# Fitting a helical minibinder to a bacterial peroxiredoxin

How does a small protein grip a surface that mixes charged side chains, prolines and exposed backbone? Polar groups must be repaid for the water they lose on binding, while nonpolar patches need a close fit. A site on a bacterial thioredoxin-dependent peroxiredoxin poses both problems for a 94-residue minibinder.

Every structure and binding outcome here is computed, and none is measured.

Target sequence: MLKPGDRAPDFTATAHDGRQVALKDFRGKKVLLYFYPRADTPGCTTEGIGFRDRIGDFGELGTVILGASFDTPERNAAFAKKFSFPFLLLSDTDKSLAIKYGAADDASAKSAKRVSCLIDEQGRVLRYYPQVAAREHVGEVLQDLTT

Starting binder: GKKEKKKFRKELFEILKDYLKMPPEYEDIFFDMMVDAAVKFKKKYKKASKKEKEELIKKSLRQLLITVEDFIPNAEEFEEYFRKELLPFLKKIA

Predicted starting complex, target first:
Amino acid sequence: MLKPGDRAPDFTATAHDGRQVALKDFRGKKVLLYFYPRADTPGCTTEGIGFRDRIGDFGELGTVILGASFDTPERNAAFAKKFSFPFLLLSDTDKSLAIKYGAADDASAKSAKRVSCLIDEQGRVLRYYPQVAAREHVGEVLQDLTT
Amino acid sequence: GKKEKKKFRKELFEILKDYLKMPPEYEDIFFDMMVDAAVKFKKKYKKASKKEKEELIKKSLRQLLITVEDFIPNAEEFEEYFRKELLPFLKKIA
Repeated sequence: MLKPGDRAPDFTATAHDGRQVALKDFRGKKVLLYFYPRADTPGCTTEGIGFRDRIGDFGELGTVILGASFDTPERNAAFAKKFSFPFLLLSDTDKSLAIKYGAADDASAKSAKRVSCLIDEQGRVLRYYPQVAAREHVGEVLQDLTT
Repeated sequence: GKKEKKKFRKELFEILKDYLKMPPEYEDIFFDMMVDAAVKFKKKYKKASKKEKEELIKKSLRQLLITVEDFIPNAEEFEEYFRKELLPFLKKIA
């Protein structure tokens, strides 16, 4: 399990807008990488809306939000458009990102587990969230960032 | 095994069937997640100390409720029902 001080696992993934996104692109900013089971389900929608509605607060705290799931870029793009998400959704279709972060045990997983990783400006883990509840998580992360 | 997963799926379906307001492909994903959590709980429970068993039940119930809230619309309106039905399910399969 990832723990504070660990180097966050490197990755490159396709975002919903078609860009290739790597963890190293965000050096100098904190990153919250959160995993969700499936685009456009009730819990995933509630969580995404929560990050959307608080995106200004995260911006003032120097923190970029990245979501990740096994959905295709096309399904993630539809999801982001439907709810006007101002942050990137990453498509982990080969499941390698989820395995690296403990959101899946192996490639047989049909969906990602709800885990999250808060990563510092140098790419090290600030906090790992091994069992995330969608309705509470946005507030939880903001609290951790301000204390 | 496959027989155990099929048994857990059937039991969970009887608890949740009146609340499954989702596309059929999401229903399969939902029950796969619920069954996987149940299987992992049973394996850990068998190996756990007496002190760890109560905490494991609490953590596993929380995981099942998280999955319910992810897929079932307005699940918070029925949280008491889900807790009252899922807790005995976990205790039964232990």

Each step mutates the working design, meaning the best so far, and is compared with it. Residues belong to the binder unless labelled as the target's.

## Step 1: K40D + Q63K

K40, on helix 2, forms a salt bridge with target D105 but sits near the positive target K113. Q63, on helix 3, hydrogen-bonds to target Q131.

The predicted interface is likely worse than the starting one, so the pair is dropped. The variant cannot be placed reliably, though D40 would plausibly repel target D105.

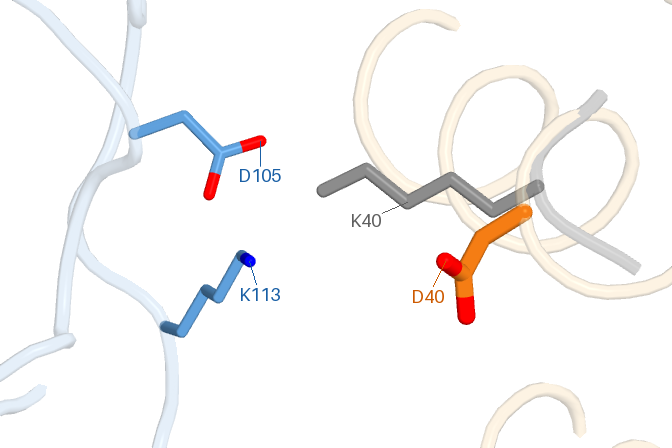
K40D near target D105 and K113, with the old side chain gray, the new one orange and target residues blue. In every panel, a dashed line is a polar contact in that particular model; the text counts only contacts that most of the models share.

## Step 2: D32Y + I66V

D32, on helix 2, makes a salt bridge with target K110. I66, on helix 3, rests against target Q131 and A133.

Predicted affinity is severely compromised, and no clear binding geometry emerges. The lost charge, the smaller hydrophobic side chain or both could be responsible.

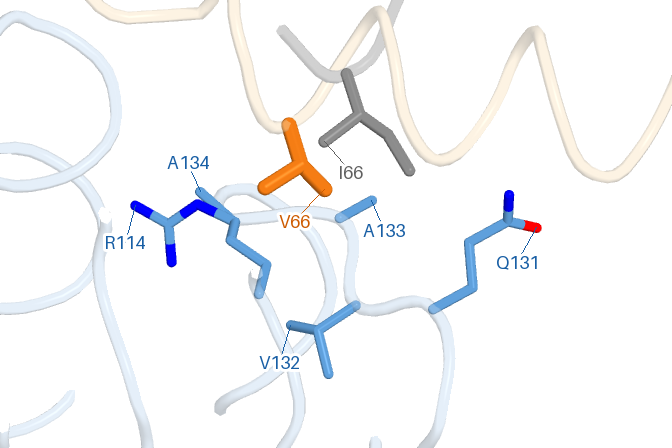
I66V overlaid on the earlier pose, near target Q131, V132 and A133.

## Step 3: D32W + M33I

Tryptophan replaces the aspartate paired with target K110, and branched isoleucine replaces the methionine touching target P37.

With these mutations, the binder is expected to fall far short of the working design. Its placement is uncertain. Both aromatic substitutions at position 32 may disrupt the lysine contact, but neither is tested alone.

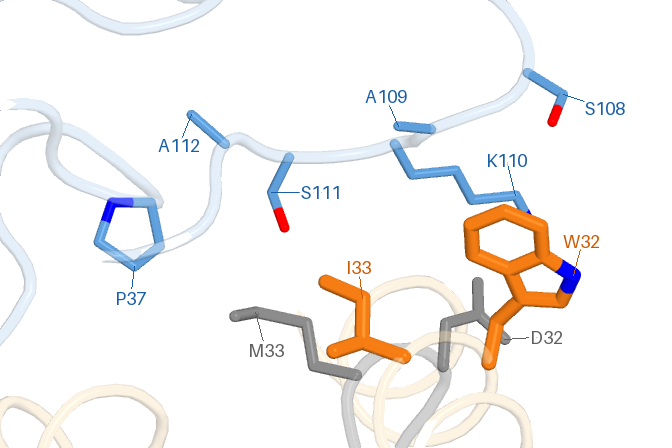
D32W + M33I overlaid on the earlier pose, near target P37 and K110.

## Step 4: Y26D + E77L

Y26, on helix 2, lies against target R38 and T41 and hydrogen-bonds to the backbone of target A39. E77, on helix 4, has no lasting target contact.

Relative to the working design, this is predicted to be a far better binder, and both mutations carry forward. D26 forms a salt bridge with target R38, and neighbouring E25 now does too. Two carboxylates around an arginine are an appealing explanation, although L77, still off the interface, may contribute through the fold.

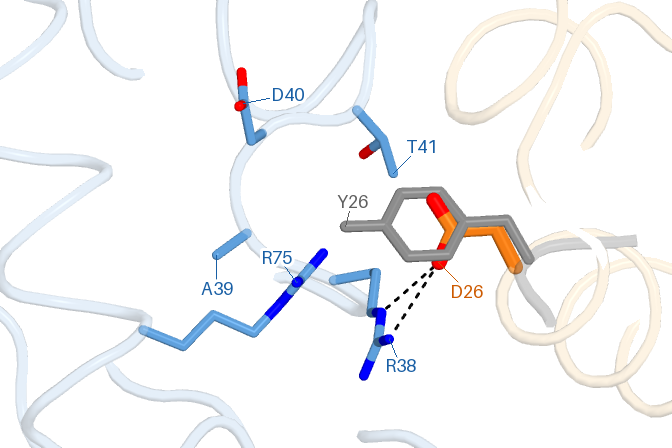
Y26D near target R38, A39, T41 and R75.

## Step 5: D70M

D70, on helix 3, touches target P37 and forms a salt bridge with target R114. It also makes backbone hydrogen bonds with target T41 and G43.

This mutation appears to leave modelled affinity far lower, with no dependable binding mode. As a single change, it shows that position 70 matters, probably because methionine cannot balance the arginine's charge.

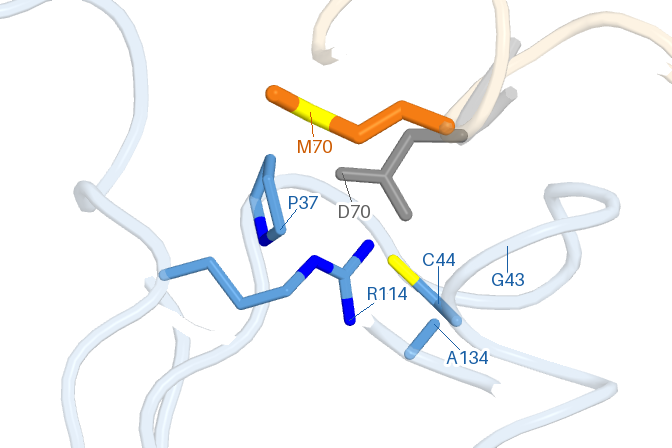
D70M near target P37, G43 and R114.

## Step 6: M33G

Glycine removes the helix 2 side chain that leans on target P37.

The computed verdict is a gain, and M33G joins the working design. G33 makes no persistent contact. Elsewhere, E69 gains a salt bridge with target R135, while D36 approaches the similarly charged target D105. Removing bulk may let the helices settle differently, outweighing glycine's usual cost to a helix.

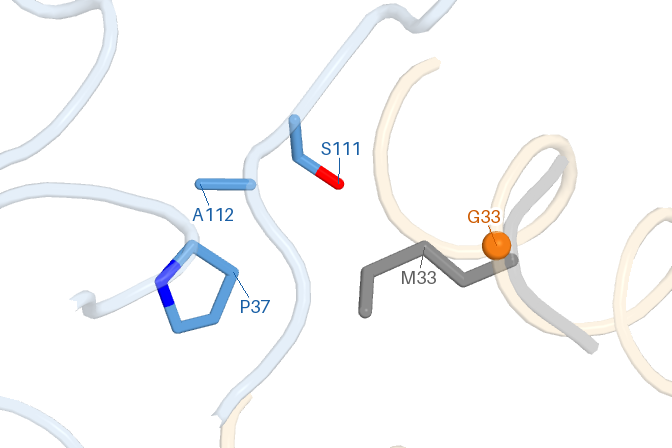
M33G near target P37, S111 and A112.

## Step 7: I29E + I66N

Two isoleucines turn polar. I29, on helix 2, nestles against target R38 and K110, and I66 against target Q131 and A133.

The modelled interface is likely far worse, and the new contacts cannot be assigned. Lost nonpolar packing is a reasonable guess, since even arginine and lysine offer hydrocarbon stems to lean on.

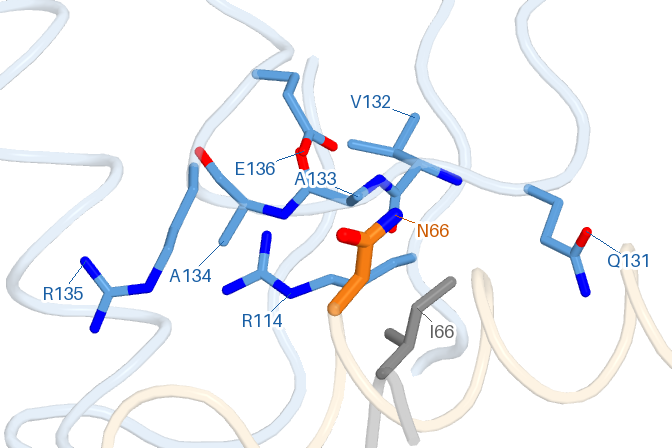
I66N overlaid on the earlier pose, near target Q131, V132 and A133.

## Step 8: Y19F

Y19, a loop residue with no regular target contact, loses its hydroxyl group.

Expected affinity is heavily compromised, and the binder finds no convincing placement. Interface contacts do not explain this. The hydroxyl might support the binder's own structure.

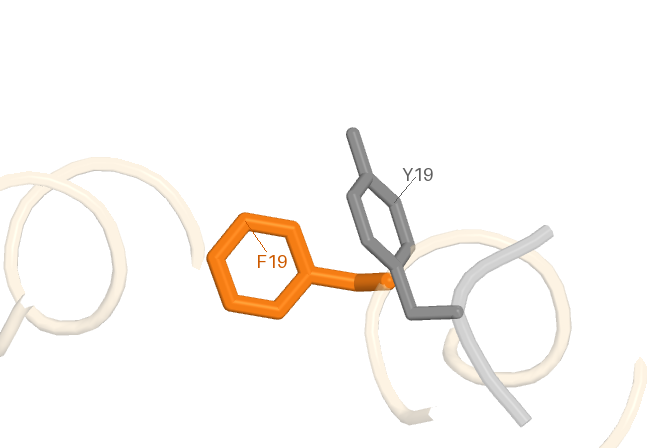
Y19F overlaid on the earlier pose, with no target residue close enough to draw.

## Step 9: I66T + P73I

I66 meets target Q131 and A133, while P73, in the loop after helix 3, touches target P42.

A binder carrying both mutations is predicted to underperform the working design by a wide margin. Its geometry is unresolved. Threonine may weaken the packing, or losing proline may loosen the loop.

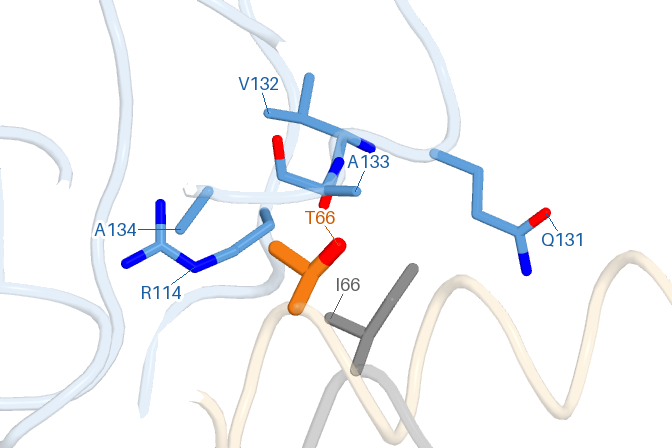
I66T overlaid on the earlier pose, near target Q131 and A133.

## Step 10: D26W + D70K

In the working design, D26 pairs with target R38 and R75, and D70 with target R114.

These mutations make a much poorer binder in the prediction, without a trustworthy pose. Both remove an acid facing arginine, and K70 probably adds repulsion.

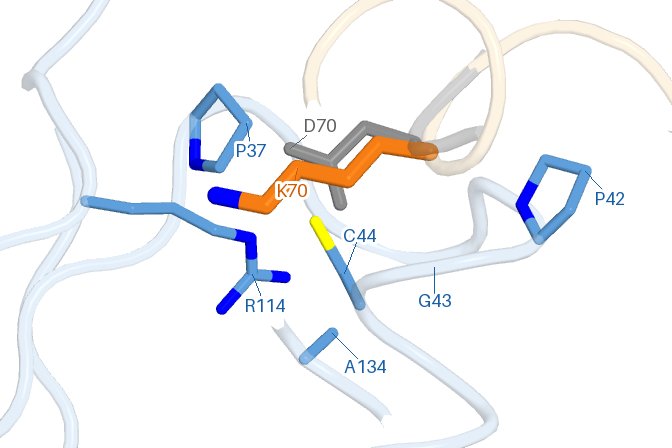
D70K overlaid on the earlier pose, near target P37, G43 and R114.

## Step 11: E25Q + D70N

Two acids become amides: E25, which pairs with target R38, and D70, which pairs with target R114.

Computed affinity seems to end up far lower, and the bound arrangement is unclear. Because the amides roughly preserve shape, the result suggests that charge matters at one or both positions.

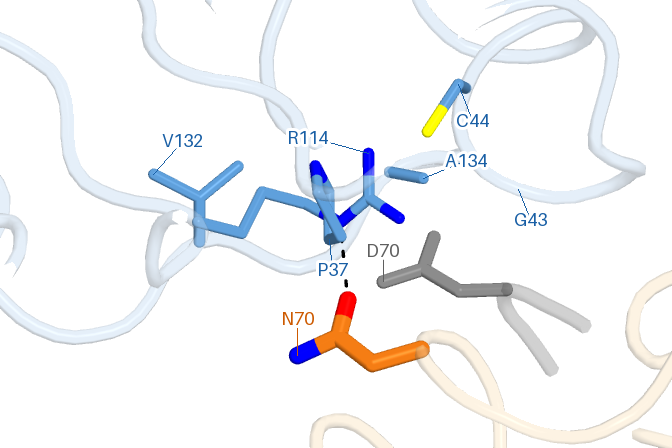
D70N near target P37, G43 and R114.

## Step 12: E25Q + E69K

E25, beside target R38, is again neutralized. E69, on helix 3, has a salt bridge with target R135 and a backbone hydrogen bond with target G43.

The binding prediction is a large loss, with no reliable view of the new contacts. Giving up two salt bridges and placing lysine near arginine could account for it.

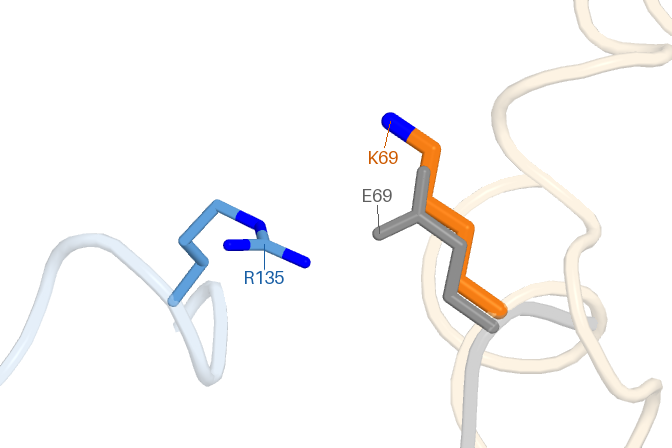
E69K near target R135.

## Step 13: D28S + E69K

The same charge reversal opposite target R135 now accompanies a change to D28, on helix 2, which pairs with target K110.

The predicted interface is likely much worse than the working design's. S28 loses steady contact, and K69 keeps the backbone bond but not the salt bridge. Packing also disappears between I66 and target A133, and between D70 and target R114. The lost charge pairs may help seat neighbouring residues.

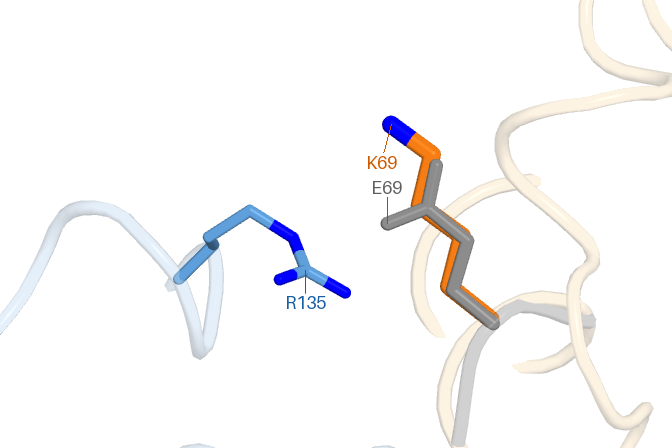
E69K beside target R135.

## Step 14: E69Y + D70H

Ring-bearing side chains replace the adjacent acids that engage target R135 and R114.

Modelled affinity is badly compromised, and no pose is well supported. Lost negative charge is a likely cause, perhaps compounded by crowding.

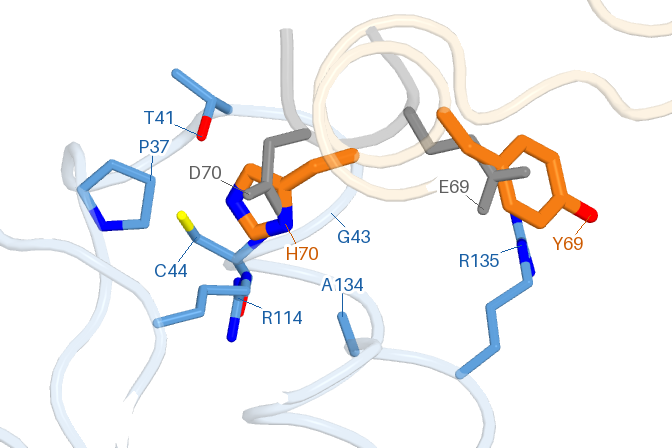
E69Y + D70H overlaid on the earlier pose, near target G43, R114 and R135.

## Step 15: D28A + Q63H

D28 supplies a salt bridge to target K110, and Q63 a hydrogen bond to target Q131.

With this pair included, the binder is expected to trail far behind the working design. A28 has no stable contact, and H63 only grazes target Q131. Those losses seem to outweigh any relief from D36 no longer sitting near target D105.

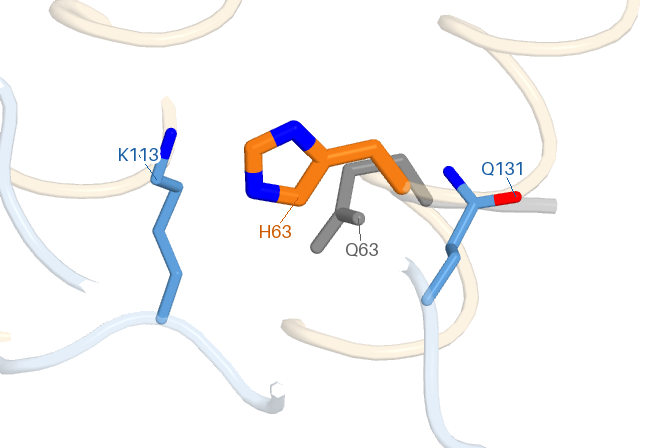
Q63H near target K113 and Q131.

## Step 16: D26E + R62L

D26 pairs with target R38 and R75. R62, on helix 3, lies along target Q131 and hydrogen-bonds to both its side chain and its backbone.

The result is a far poorer predicted binder, with uncertain placement. Leucine's side chain cannot make those hydrogen bonds, though glutamate's extra length at position 26 could also hurt.

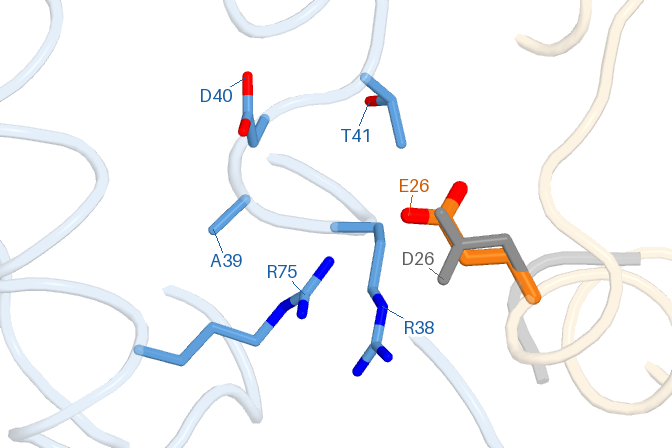
D26E overlaid on the earlier pose, near target R38 and R75.

## Step 17: F13Y + F78H

F13, on helix 1, and F78, on helix 4, become more polar aromatics. Neither phenylalanine consistently touches the target.

The pair would seem to leave predicted affinity higher, and both mutations are kept. The new residues also stay off the interface, so their contacts offer no explanation. An effect on the binder's fold is possible.

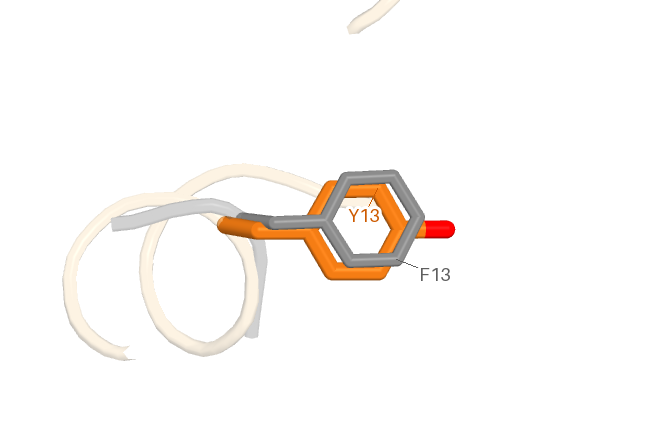
F13Y, with no target residue close enough to draw.

## Step 18: I29E + D32E

I29 sits against target R38 and K110. D32 now touches target K110 and hydrogen-bonds to its backbone.

The computed call is a large loss, without a credible bound structure. Nearby positive charge apparently does not guarantee that glutamate fits: isoleucine's packing or aspartate's shorter reach may matter more.

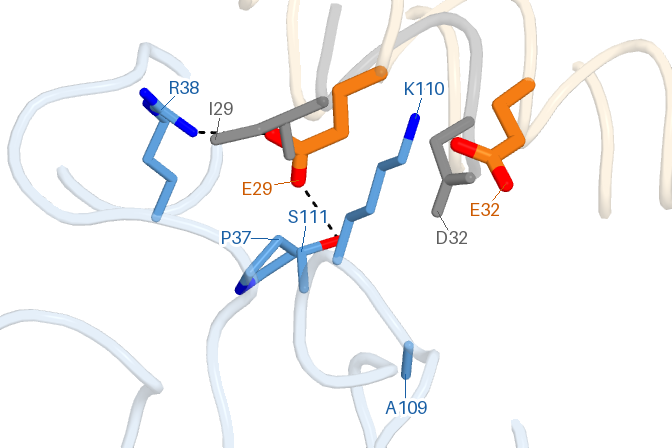
I29E + D32E near target R38 and K110.

## The design with F13Y + Y26D + M33G + E77L + F78H

The best design comes from step 17 and includes the mutations from steps 4 and 6. It is predicted to bind far better than the start, with a confidently modelled interface.

Final binder: GKKEKKKFRKELYEILKDYLKMPPEDEDIFFDGMVDAAVKFKKKYKKASKKEKEELIKKSLRQLLITVEDFIPNAELHEEYFRKELLPFLKKIA

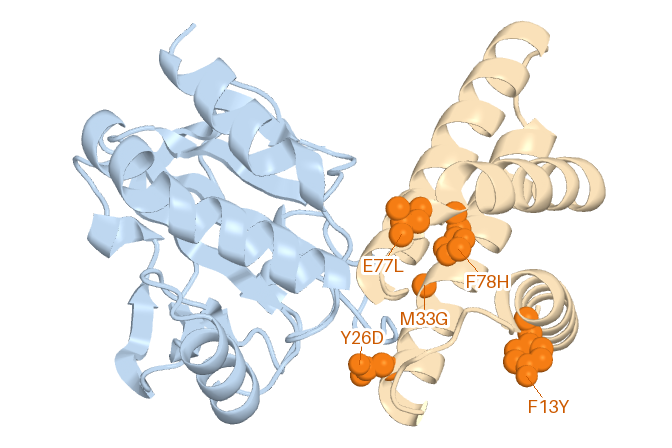
The final complex, with the target pale blue, the binder pale orange and side chains that differ from the start as orange spheres.

## What this target wants

The predictions favor well-placed acids facing the target's basic residues. On helix 2, E25 and D26 meet target R38, while D28 and D32 engage target K110. K40 supplies the opposite pairing with target D105. On helix 3, D70 pairs with target R114 and is the only one of these acids tested by a single mutation. E69 also looks worth keeping, although its salt bridge is not among the final contacts.

Between the charges, the predictions favor nonpolar packing: I29 against target R38 and K110, I66 along target Q131 to A133, P73 against target P42, and the untested F71 against target P37, R38 and T41. R62 provides hydrogen bonding to target Q131, and position 33 does better with glycine than with methionine.

They argue against neutralizing or reversing the interface acids, making I29 polar, or making I66 smaller or polar, though most of that evidence comes from paired mutations. They also argue against treating positions off the interface as free to change, since removing just the hydroxyl of Y19 sharply lowers predicted binding.